User: A nanobody covers one face of a 4-oxalocrotonate tautomerase domain-containing protein from Clostridia. I have both sequences, numbered sequentially along each chain.

Target: MPVVKIHISSTVLPFQKPLLVKEVRNSLVELLNIDEQIGQVILYEALPQLRNAHESRNSNFVYVEIVMYPGRSPEIKKTLLQRVCSLVSKYIEIEIKDINSCIIEIPPENWYGGITYS

Starting binder: QVQLAESGGGLVQAGGSLRLSCAASGRTSLLNTMGWFRQAPGKERDFVAGIRPGTGSTYYADSVKGRFTITRDNYKNTLYLQMDSLKPEDTAVYYCKGHALDPATFTSWFVWGQGTLVTVSS

Here is the predicted structure of the unmutated complex.
């Protein structure tokens, strides 16, 4: 099941967007010990005029959302968040301090879809 | 602690060439990637050229494509910008930028050199 959504500005300097989404998916498989067929990663770009935050924030701020089933340890969840944020900063021109990320846990009964491993 | 130092700026006539260098020192293993920016008087700092992490491919601002070439010597930890067919509008202070990433502390930061002046006379 896990789905990762990565939200960036469309004007951020292009490091390597395809490698980012690929390496994030590989990290889901590795860290969650799930079937290699499982996990989806989506990169979302928005025009700068459709993005807003307080002027003290970097206008290129990044938001990351990881949707997954409950039951993983706090240590694994922290490692996953840190790994994904490091990959974002590796492949997007943003410092880690300007990346906010969270895990959204949903019960299995609230998920419907194809391959159900996770 | 990563430090960047630019050199190679100067005065050149339009149509001429210059090569800029950026020497990296300190914990250079933390450098994820590097690039060149420039700032003309009264203007914002603009992107010129960069090297992508992973593949090492190069990318350029449209205004310099075909005239400028970025290269990196990993042995010397030095970034170069070969500037050919220079125009008066290329006049600016040129800055080297590094993007450092420390996986042990889960931090990343930008590092800037002090800049080197390039003046292109008509």
């Amino acid at each position: 099941m896990p789905v990762v959504k990565i939200h960036i500005s469309s004007t951020v300097l292009p490091f390597q967007k395809p490698l980012l989404v690929k390496e994030v998916r590989n990290s889901l498989v590795e860290l969650l010990n799930i079937d290699e067929q499982i996990g989806q990663v989506i990169l979302y770009e928005a025009l700068p005029q459709l993005r807003n935050a307080h002027e003290s924030r970097n206008s290129n701020f990044v938001y990351v959302e990881i949707v997954m089933y409950p039951g993983r340890s706090p240590e694994i969840k922290k490692t996953l968040l840190q790994r994904v944020c490091s990959l974002v900063s590796k492949y997007i021109e943003i410092e880690i301090k300007d990346i906010n990320s969270c895990i959204i846990e949903i019960p299995p009964e609230n998920w419907y879809g194809g391959i159900t491993y996770s | 602690q990563v430090q960047l130092a630019e050199s190679g700026g100067g005065l050149v006539q339009a149509g001429g060439s210059l090569r800029l260098s950026c020497a990296a020192s300190g914990r250079t293993s933390l450098l994820n990637t590097m690039g060149w920016f420039r700032q003309a008087p009264g203007k914002e700092r603009d992107f010129v050229a960069g090297i992508r992490p992973g593949t090492g491919s190069t990318y350029y601002a449209d205004s310099v494509k075909g005239r400028f070439t970025i290269t990196r010597d990993n042995y010397k930890n030095t970034l170069y910008l070969q500037m050919d067919s220079l125009k008066p509008e290329d006049t600016a202070v040129y800055y080297c930028k590094g993007h450092a990433l420390d996986p042990a502390t889960f931090t990343s930061w930008f590092v800037w050199g002090q800049g080197t002046l390039v003046t292109v006379s008509s």

What does the covered surface look like?

Advisor: It has three neighbouring parts. One target loop, L13 to Q16, is mostly hydrophobic. A helix offers Q82, R83, S86, S89, K90 and Y91, and the loop after it runs from I92 to I96, with acidic E93 and E95. Every contact and binding outcome discussed here comes from computed structures, not from experiments.

In the starting model, the binder's R52 and P53 in CDR2 lie on target F15, and Y59 lies on target P14. In CDR3, K97 forms a salt bridge with target E93, while H99, L101, F106, S108 and F110 cover the helix and the loop after it. This sequence is the first parent sequence.

User: The first candidate carries L101Q/F106R, both in CDR3. Stronger binder, weaker binder, or no change?

Advisor: Weaker binder, by a large predicted margin, so the parent sequence stays. L101 packs against target K90 and F106 against target Q82. With Q101 and R106, the model gives no reliable placement at the interface. A likely reason is that a polar and a charged side chain replace two hydrophobic ones.

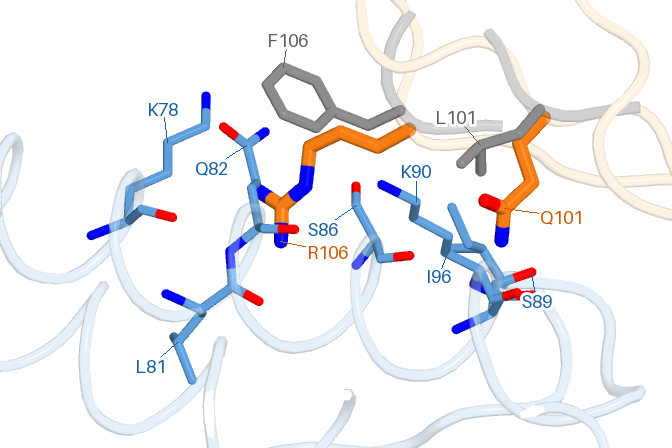
L101Q/F106R laid onto the parent pose, with old side chains gray, new ones orange and target residues, including Q82 and K90, blue. Dashes in these pictures mark polar contacts in a single prediction; some don't hold up in repeat predictions, and the text doesn't count them.

User: Next is R52F/F106L, one substitution in CDR2 and one in CDR3. How does it compare with the parent sequence?

Advisor: It is predicted to bind worse, and the parent sequence stays. R52 hydrogen-bonds to the backbone of target F15 and packs on F15 and Q16. F52 instead packs on target Q16, K90 and Y91, while L106 keeps the contact with target Q82. Nearby, Y59 gains target F15 and F37 loses target L13. The lost hydrogen bond, which phenylalanine's side chain cannot make, may contribute.

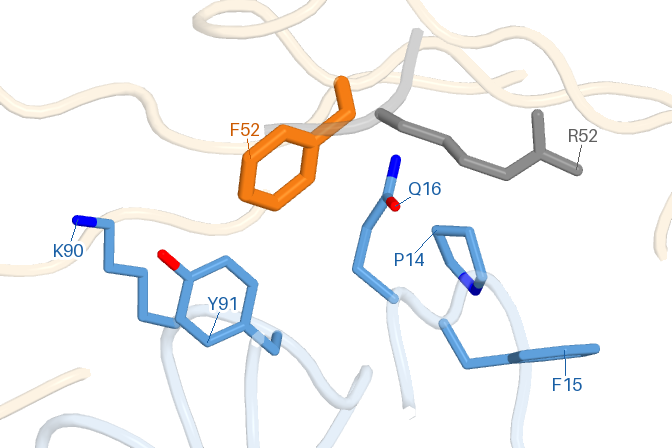
R52F beside target residues F15, Q16, K90 and Y91.

User: Give me a call on T55A/F110L, in CDR2 and CDR3: keep, cut, or indifferent?

Advisor: Cut; predicted binding worsens by a large margin. T55 hydrogen-bonds to target Q16. F110 packs across target E93, I94 and E95, and its backbone hydrogen-bonds to E95. Neither new residue is placed reliably. Alanine's side chain cannot hydrogen-bond and leucine has no aromatic ring, so both positions plausibly lose something, but the pair cannot show which matters more.

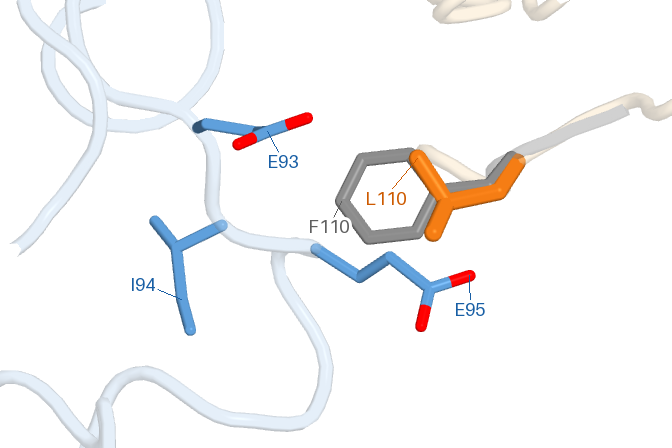
F110L laid onto the parent pose, beside target E93, I94 and E95.

User: Does P53V/P103E, again one substitution in CDR2 and one in CDR3, leave binding unchanged?

Advisor: No, predicted binding goes up, and this candidate becomes the parent sequence. V53 gives up P53's packing on target F15 and Y91, but neighbouring R52 now packs on Y91 and Y59 on F15. E103 sits lightly against target K90, where P103 had no steady contact. Opposite charges there may help, though the two substitutions came together and neither can claim the gain.

In this new parent sequence, R52 hydrogen-bonds to the backbone of target K90, and T33 and H99 both hydrogen-bond to target E93.

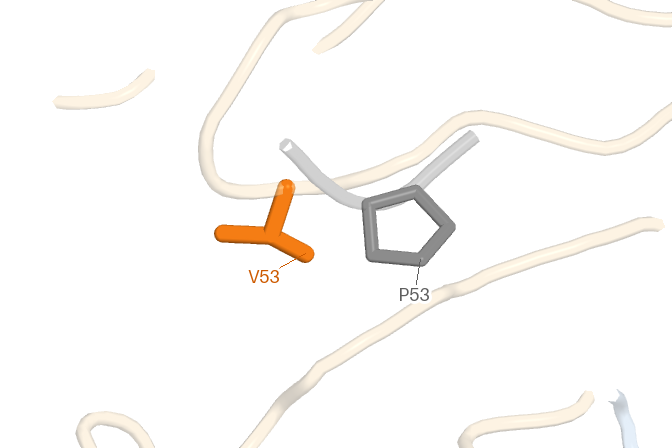
P53V, with the old binder laid onto the new pose; no target residue is close enough to be drawn.

User: Now E103L/T105L, both in CDR3. Which bin: stronger, weaker, or no change?

Advisor: Weaker binder, by a large predicted margin; the parent sequence stays. L103 swaps E103's light contact with target K90 for packing on target S86. Position 105 has no steady target contact before or after. H99 gains a hydrogen bond to the backbone of target I94 but stops packing on target S89. Losing a negative charge near K90 may be part of the cost.

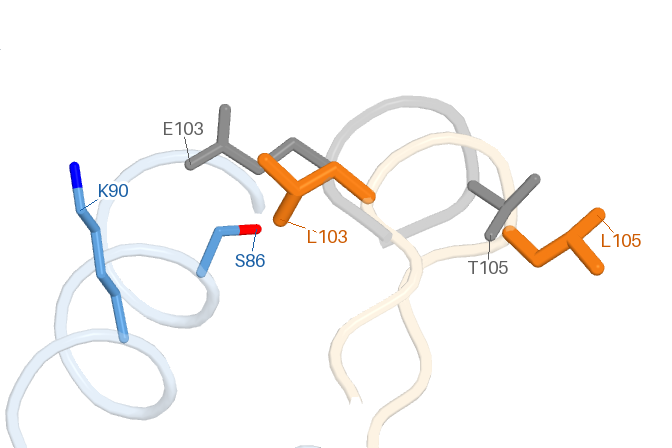
E103L/T105L near target S86 and K90.

User: Following Y59M/F110Y, in CDR2 and CDR3, how does binding compare with the parent sequence?

Advisor: It is predicted to be far worse, so neither substitution is carried forward. M59 packs on target L13, P14 and F15, where Y59 reached only F15. Y110 keeps F110's contacts with target E93, I94 and E95, and adds a hydrogen bond to the backbone of E93. R52 and H99 gain contacts too. The listed contacts do not explain this drop.

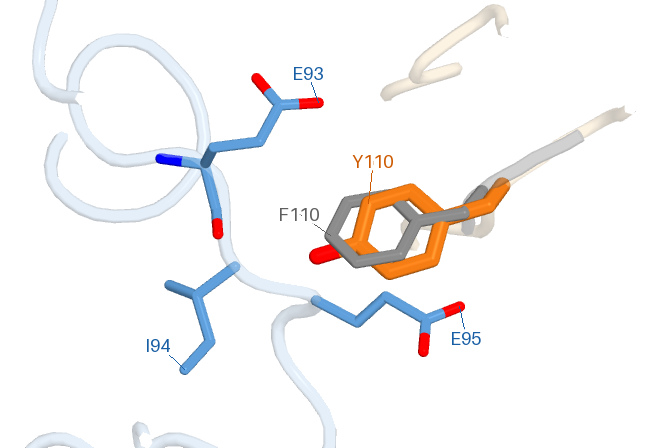
F110Y beside target E93, I94 and E95.

User: F106Q/S108F, both in CDR3: keep, cut, or indifferent?

Advisor: Cut; predicted binding worsens by a large margin. F106 packs on target Q82. S108 hydrogen-bonds to target S89 and to the backbone of target I96, and also packs on I96. The model places neither Q106 nor F108 reliably. Phenylalanine is much larger than serine and its side chain cannot replace those hydrogen bonds, a plausible part of the loss.

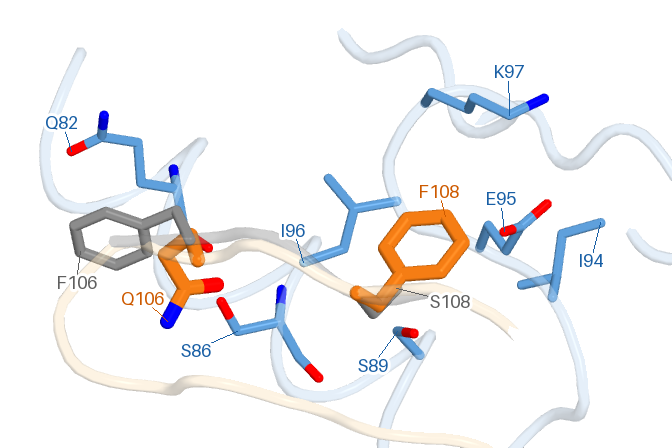
F106Q/S108F laid onto the parent pose, near target Q82, S89 and I96.

User: Does H99N/F110H, also in CDR3, leave binding unchanged?

Advisor: No, predicted binding goes down by a large margin, and the parent sequence stays. H99 hydrogen-bonds to and packs on target S89 and E93, and F110 covers target E93, I94 and E95. Neither replacement has a trustworthy position in the model. Asparagine is smaller than histidine, and histidine is more polar than phenylalanine, so both swaps may weaken the fit.

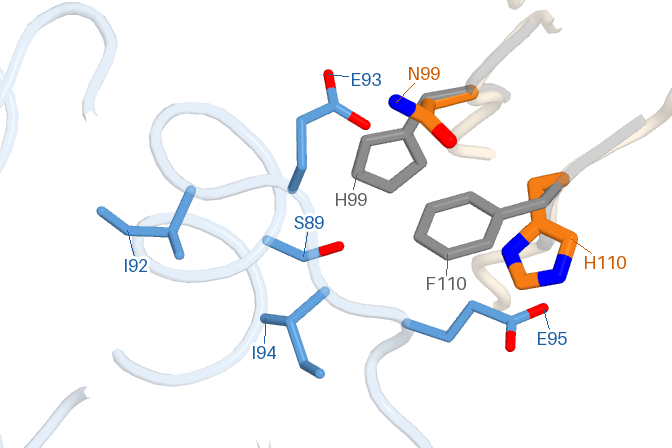
H99N/F110H laid onto the parent pose, near target S89, E93, I94 and E95.

User: Sort Y59W/F106L, in CDR2 and CDR3: stronger, weaker, or no change?

Advisor: Weaker binder, with a large predicted drop; the parent sequence stays. W59 keeps Y59's packing on target F15 and adds Q16. L106 still packs on target Q82, and H99 gains a hydrogen bond to the backbone of target I94. Nothing in these contacts accounts for the result.

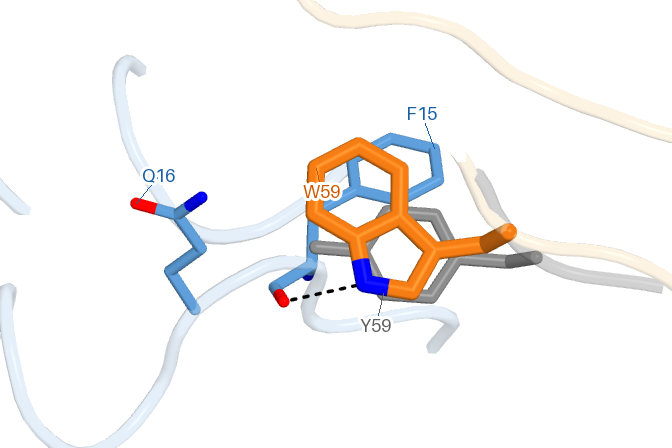
Y59W beside target F15 and Q16.

User: How does Y59W/L101V, again in CDR2 and CDR3, compare with the parent sequence?

Advisor: It is predicted to bind far worse and is not carried forward. W59 now packs on target L13 instead of F15. V101 only grazes target S86 and K90, where L101 packs firmly on K90. E103 gains a salt bridge with K90, but H99 loses its hydrogen bond to target E93 and S108 its packing on target I96. Valine's smaller side chain may cover less of the surface.

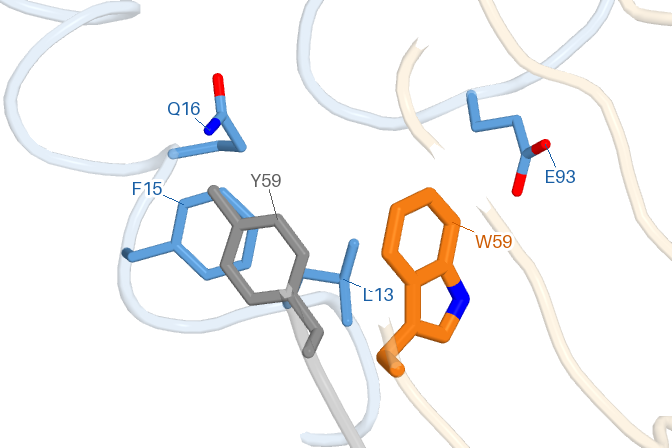
Y59W near target L13, F15, Q16 and E93.

User: Give me a call on T33N/S108R, in CDR1 and CDR3.

Advisor: Cut; predicted binding worsens by a large margin. T33 hydrogen-bonds to and packs on target E93, while S108 holds target S89 and I96. Neither N33 nor R108 is placed reliably. A large, charged arginine in place of a small serine is a likely source of trouble.

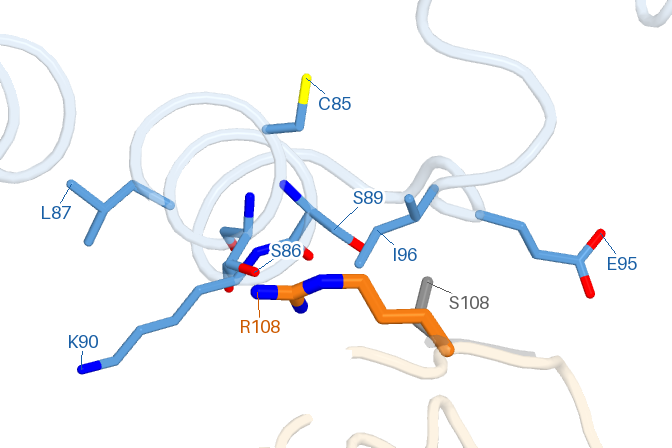
S108R laid onto the parent pose, near target S89 and I96.

User: Does T33N/Y59R, in CDR1 and CDR2, leave binding unchanged?

Advisor: No, predicted binding goes down, again by a large margin, and the parent sequence stays. N33 leaves target E93 and packs on target F15. R59 packs on target L13 and F15. R52 gains F15, and H99 trades its hydrogen bond with E93 for one to the backbone of target I94. Fewer polar contacts with acidic E93 may explain part of the drop.

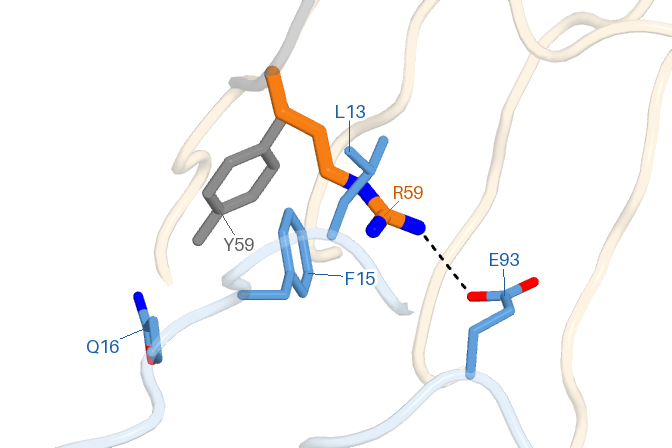
Y59R near target L13, F15, Q16 and E93.

User: T107W/F110H puts two substitutions in CDR3. Stronger, weaker, or no change?

Advisor: Weaker binder, by a large predicted margin, so the parent sequence stays. T107 only lightly meets target I96, while F110 packs on target E93, I94 and E95. The model finds no dependable position for W107 or H110. Tryptophan's bulk and histidine's polarity are both possible causes, and the pair does not separate them.

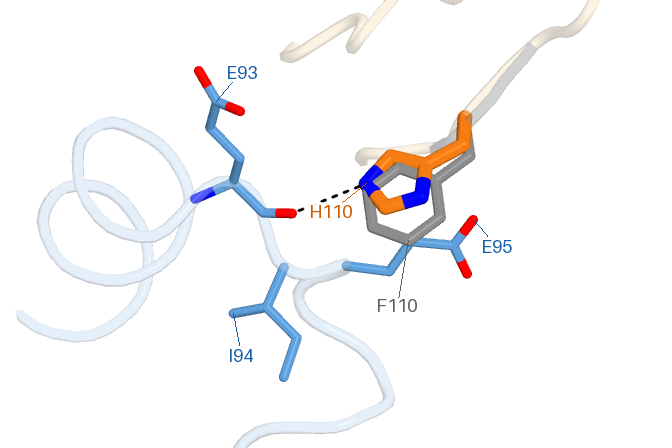
F110H near target E93, I94 and E95.

User: Following R52K/F110L, in CDR2 and CDR3, how does binding compare?

Advisor: It is predicted to be far worse than the parent sequence, which stays. K52 keeps the hydrogen bond to the backbone of target K90 but packs on target Q16 instead of Y91. L110 keeps the backbone hydrogen bond to target E95, yet no longer packs on E93 or I94. H99 gains hydrogen bonds to the backbones of target S89 and I94 while losing the one to E93. Leucine, smaller than phenylalanine, may simply cover less.

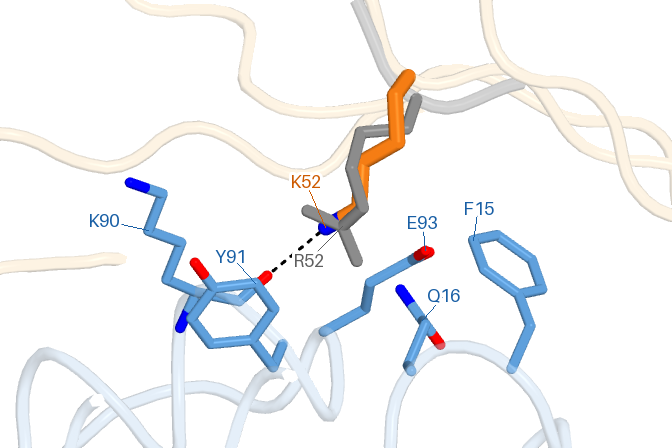
R52K near target Q16, K90 and Y91.

User: S57D/Y59R changes two CDR2 residues: keep, cut, or indifferent?

Advisor: Cut; predicted binding worsens. D57 touches target F15 lightly, as S57 did Q16. R59 packs on target L13 and F15 and forms a salt bridge with target E93, and R52 gains a hydrogen bond to Q16. However, K97 loses its own salt bridge with E93, H99 loses its hydrogen bond there, and F47 comes off L13. One charge pair seems to have replaced another rather than added to it.

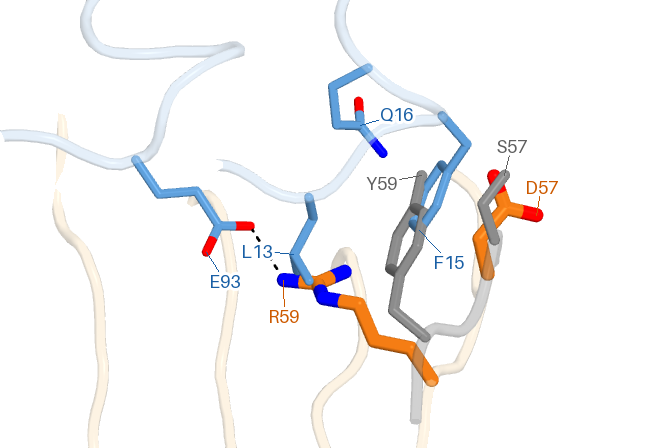
S57D/Y59R near target L13, F15, Q16 and E93.

User: Does R52I/H99Q, in CDR2 and CDR3, leave binding unchanged?

Advisor: No, predicted binding goes down by a large margin, and neither substitution is kept. R52 hydrogen-bonds to the backbone of target K90 and packs on target Y91; H99 engages target S89 and E93. Neither new side chain settles into a reliable position. Isoleucine's side chain cannot make R52's hydrogen bond, which may be one cause.

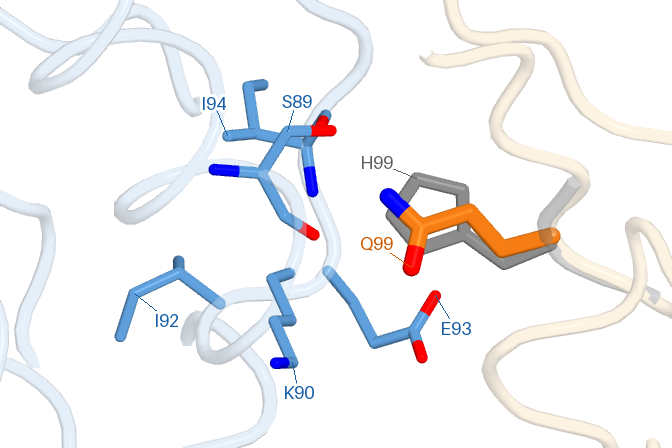
H99Q laid onto the parent pose, near target S89 and E93.

User: Which bin for R52L/L101I, in CDR2 and CDR3?

Advisor: Weaker binder, by prediction, so the parent sequence stays. L52 packs on target F15 and Y91 but loses R52's hydrogen bond to the backbone of target K90. I101 keeps L101's packing on K90 and adds target S89. The missing hydrogen bond is a plausible cost that the added packing does not repay.

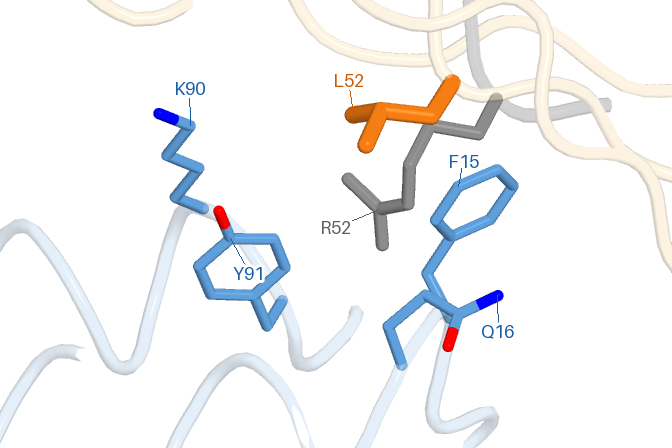
R52L near target F15, K90 and Y91.

User: How does R52F/Y59K, with both substitutions in CDR2, compare with the parent sequence?

Advisor: It is predicted to bind better, and it becomes the parent sequence. F52 gives up the hydrogen bond to the backbone of target K90 but packs on target P14, F15, Q16 and Y91. K59 packs on P14 and F15. Around them, F47 gains P14, T55 hydrogen-bonds to Q16 and K97 packs on target E93, while T33 loses its hydrogen bond to E93. An aromatic ring suits this largely hydrophobic patch, which may help, though the credit belongs to the pair.

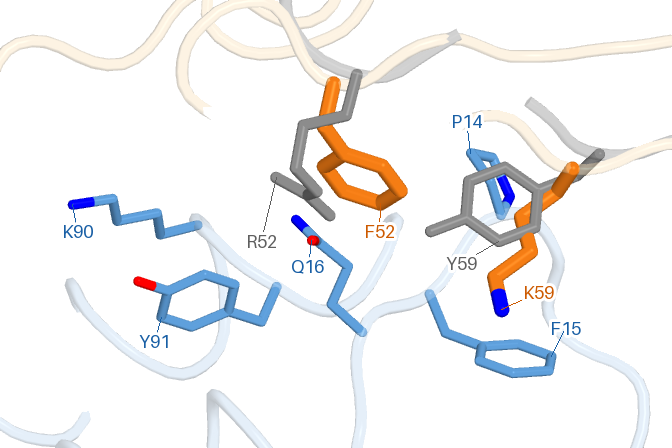
R52F/Y59K near target P14, F15, Q16 and Y91.

User: Give me a call on F52M/F106M, in CDR2 and CDR3.

Advisor: Cut; predicted binding worsens, and the parent sequence stays. M52 packs on target F15 and Y91 but loses P14 and Q16. M106 keeps target Q82 and adds S86. T33 regains its hydrogen bond to target E93, yet F47 and K59 lose P14, and T55 loses its hydrogen bond to Q16. Methionine lacks phenylalanine's flat aromatic ring, which may matter on this patch.

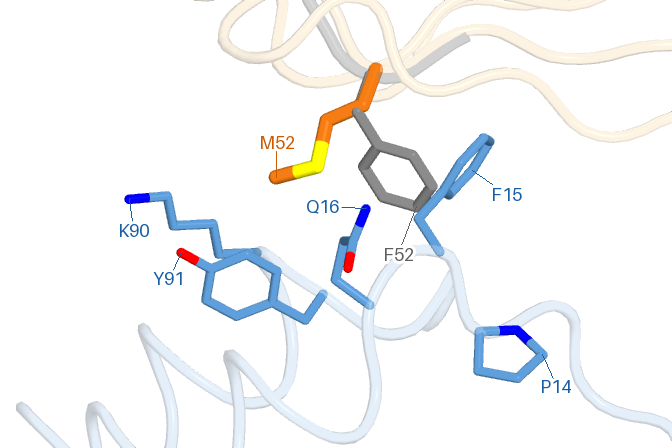
F52M near target P14, F15, Q16 and Y91.

User: Which sequence is best overall, and what does this target want from a binder?

Advisor: The best is the parent sequence carrying P53V, P103E, R52F and Y59K, predicted to bind far better than the starting binder.

Final binder: QVQLAESGGGLVQAGGSLRLSCAASGRTSLLNTMGWFRQAPGKERDFVAGIFVGTGSTKYADSVKGRFTITRDNYKNTLYLQMDSLKPEDTAVYYCKGHALDEATFTSWFVWGQGTLVTVSS

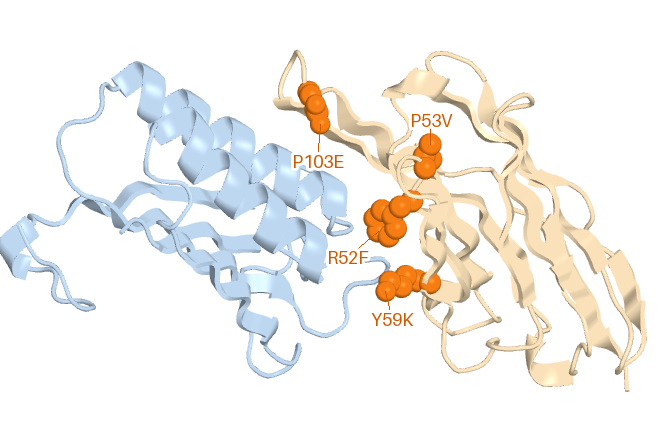
The whole final complex, target pale blue and binder pale orange, with the side chains that differ from the start as orange spheres.

The predictions favor an aromatic residue at binder position 52, over target P14, F15, Q16 and Y91, with lysine at 59 beside it. That advice concerns the pair: F52 with L106, tried in the starting binder, fell short, as did K, I, L and M at 52 in their own pairings. At 59, M, W and R all came with losses.

In CDR3, the predictions favor keeping F110 against target E93, I94 and E95, F106 on Q82 and L101 on K90. Every replacement tried there, whether polar or hydrophobic, accompanied a drop. They also favor H99, which bonds with target S89 and E93, and a small, hydrogen-bonding serine at 108, beside S89 and I96. K97 suits acidic E93, although no substitution tested it. E103 may suit K90, but its gain arrived together with V53.

The things to avoid are bulk at 108, loss of the ring at 110, and new contacts bought by giving up existing ones around E93. All of this keeps some doubt, because every candidate changed two residues at once.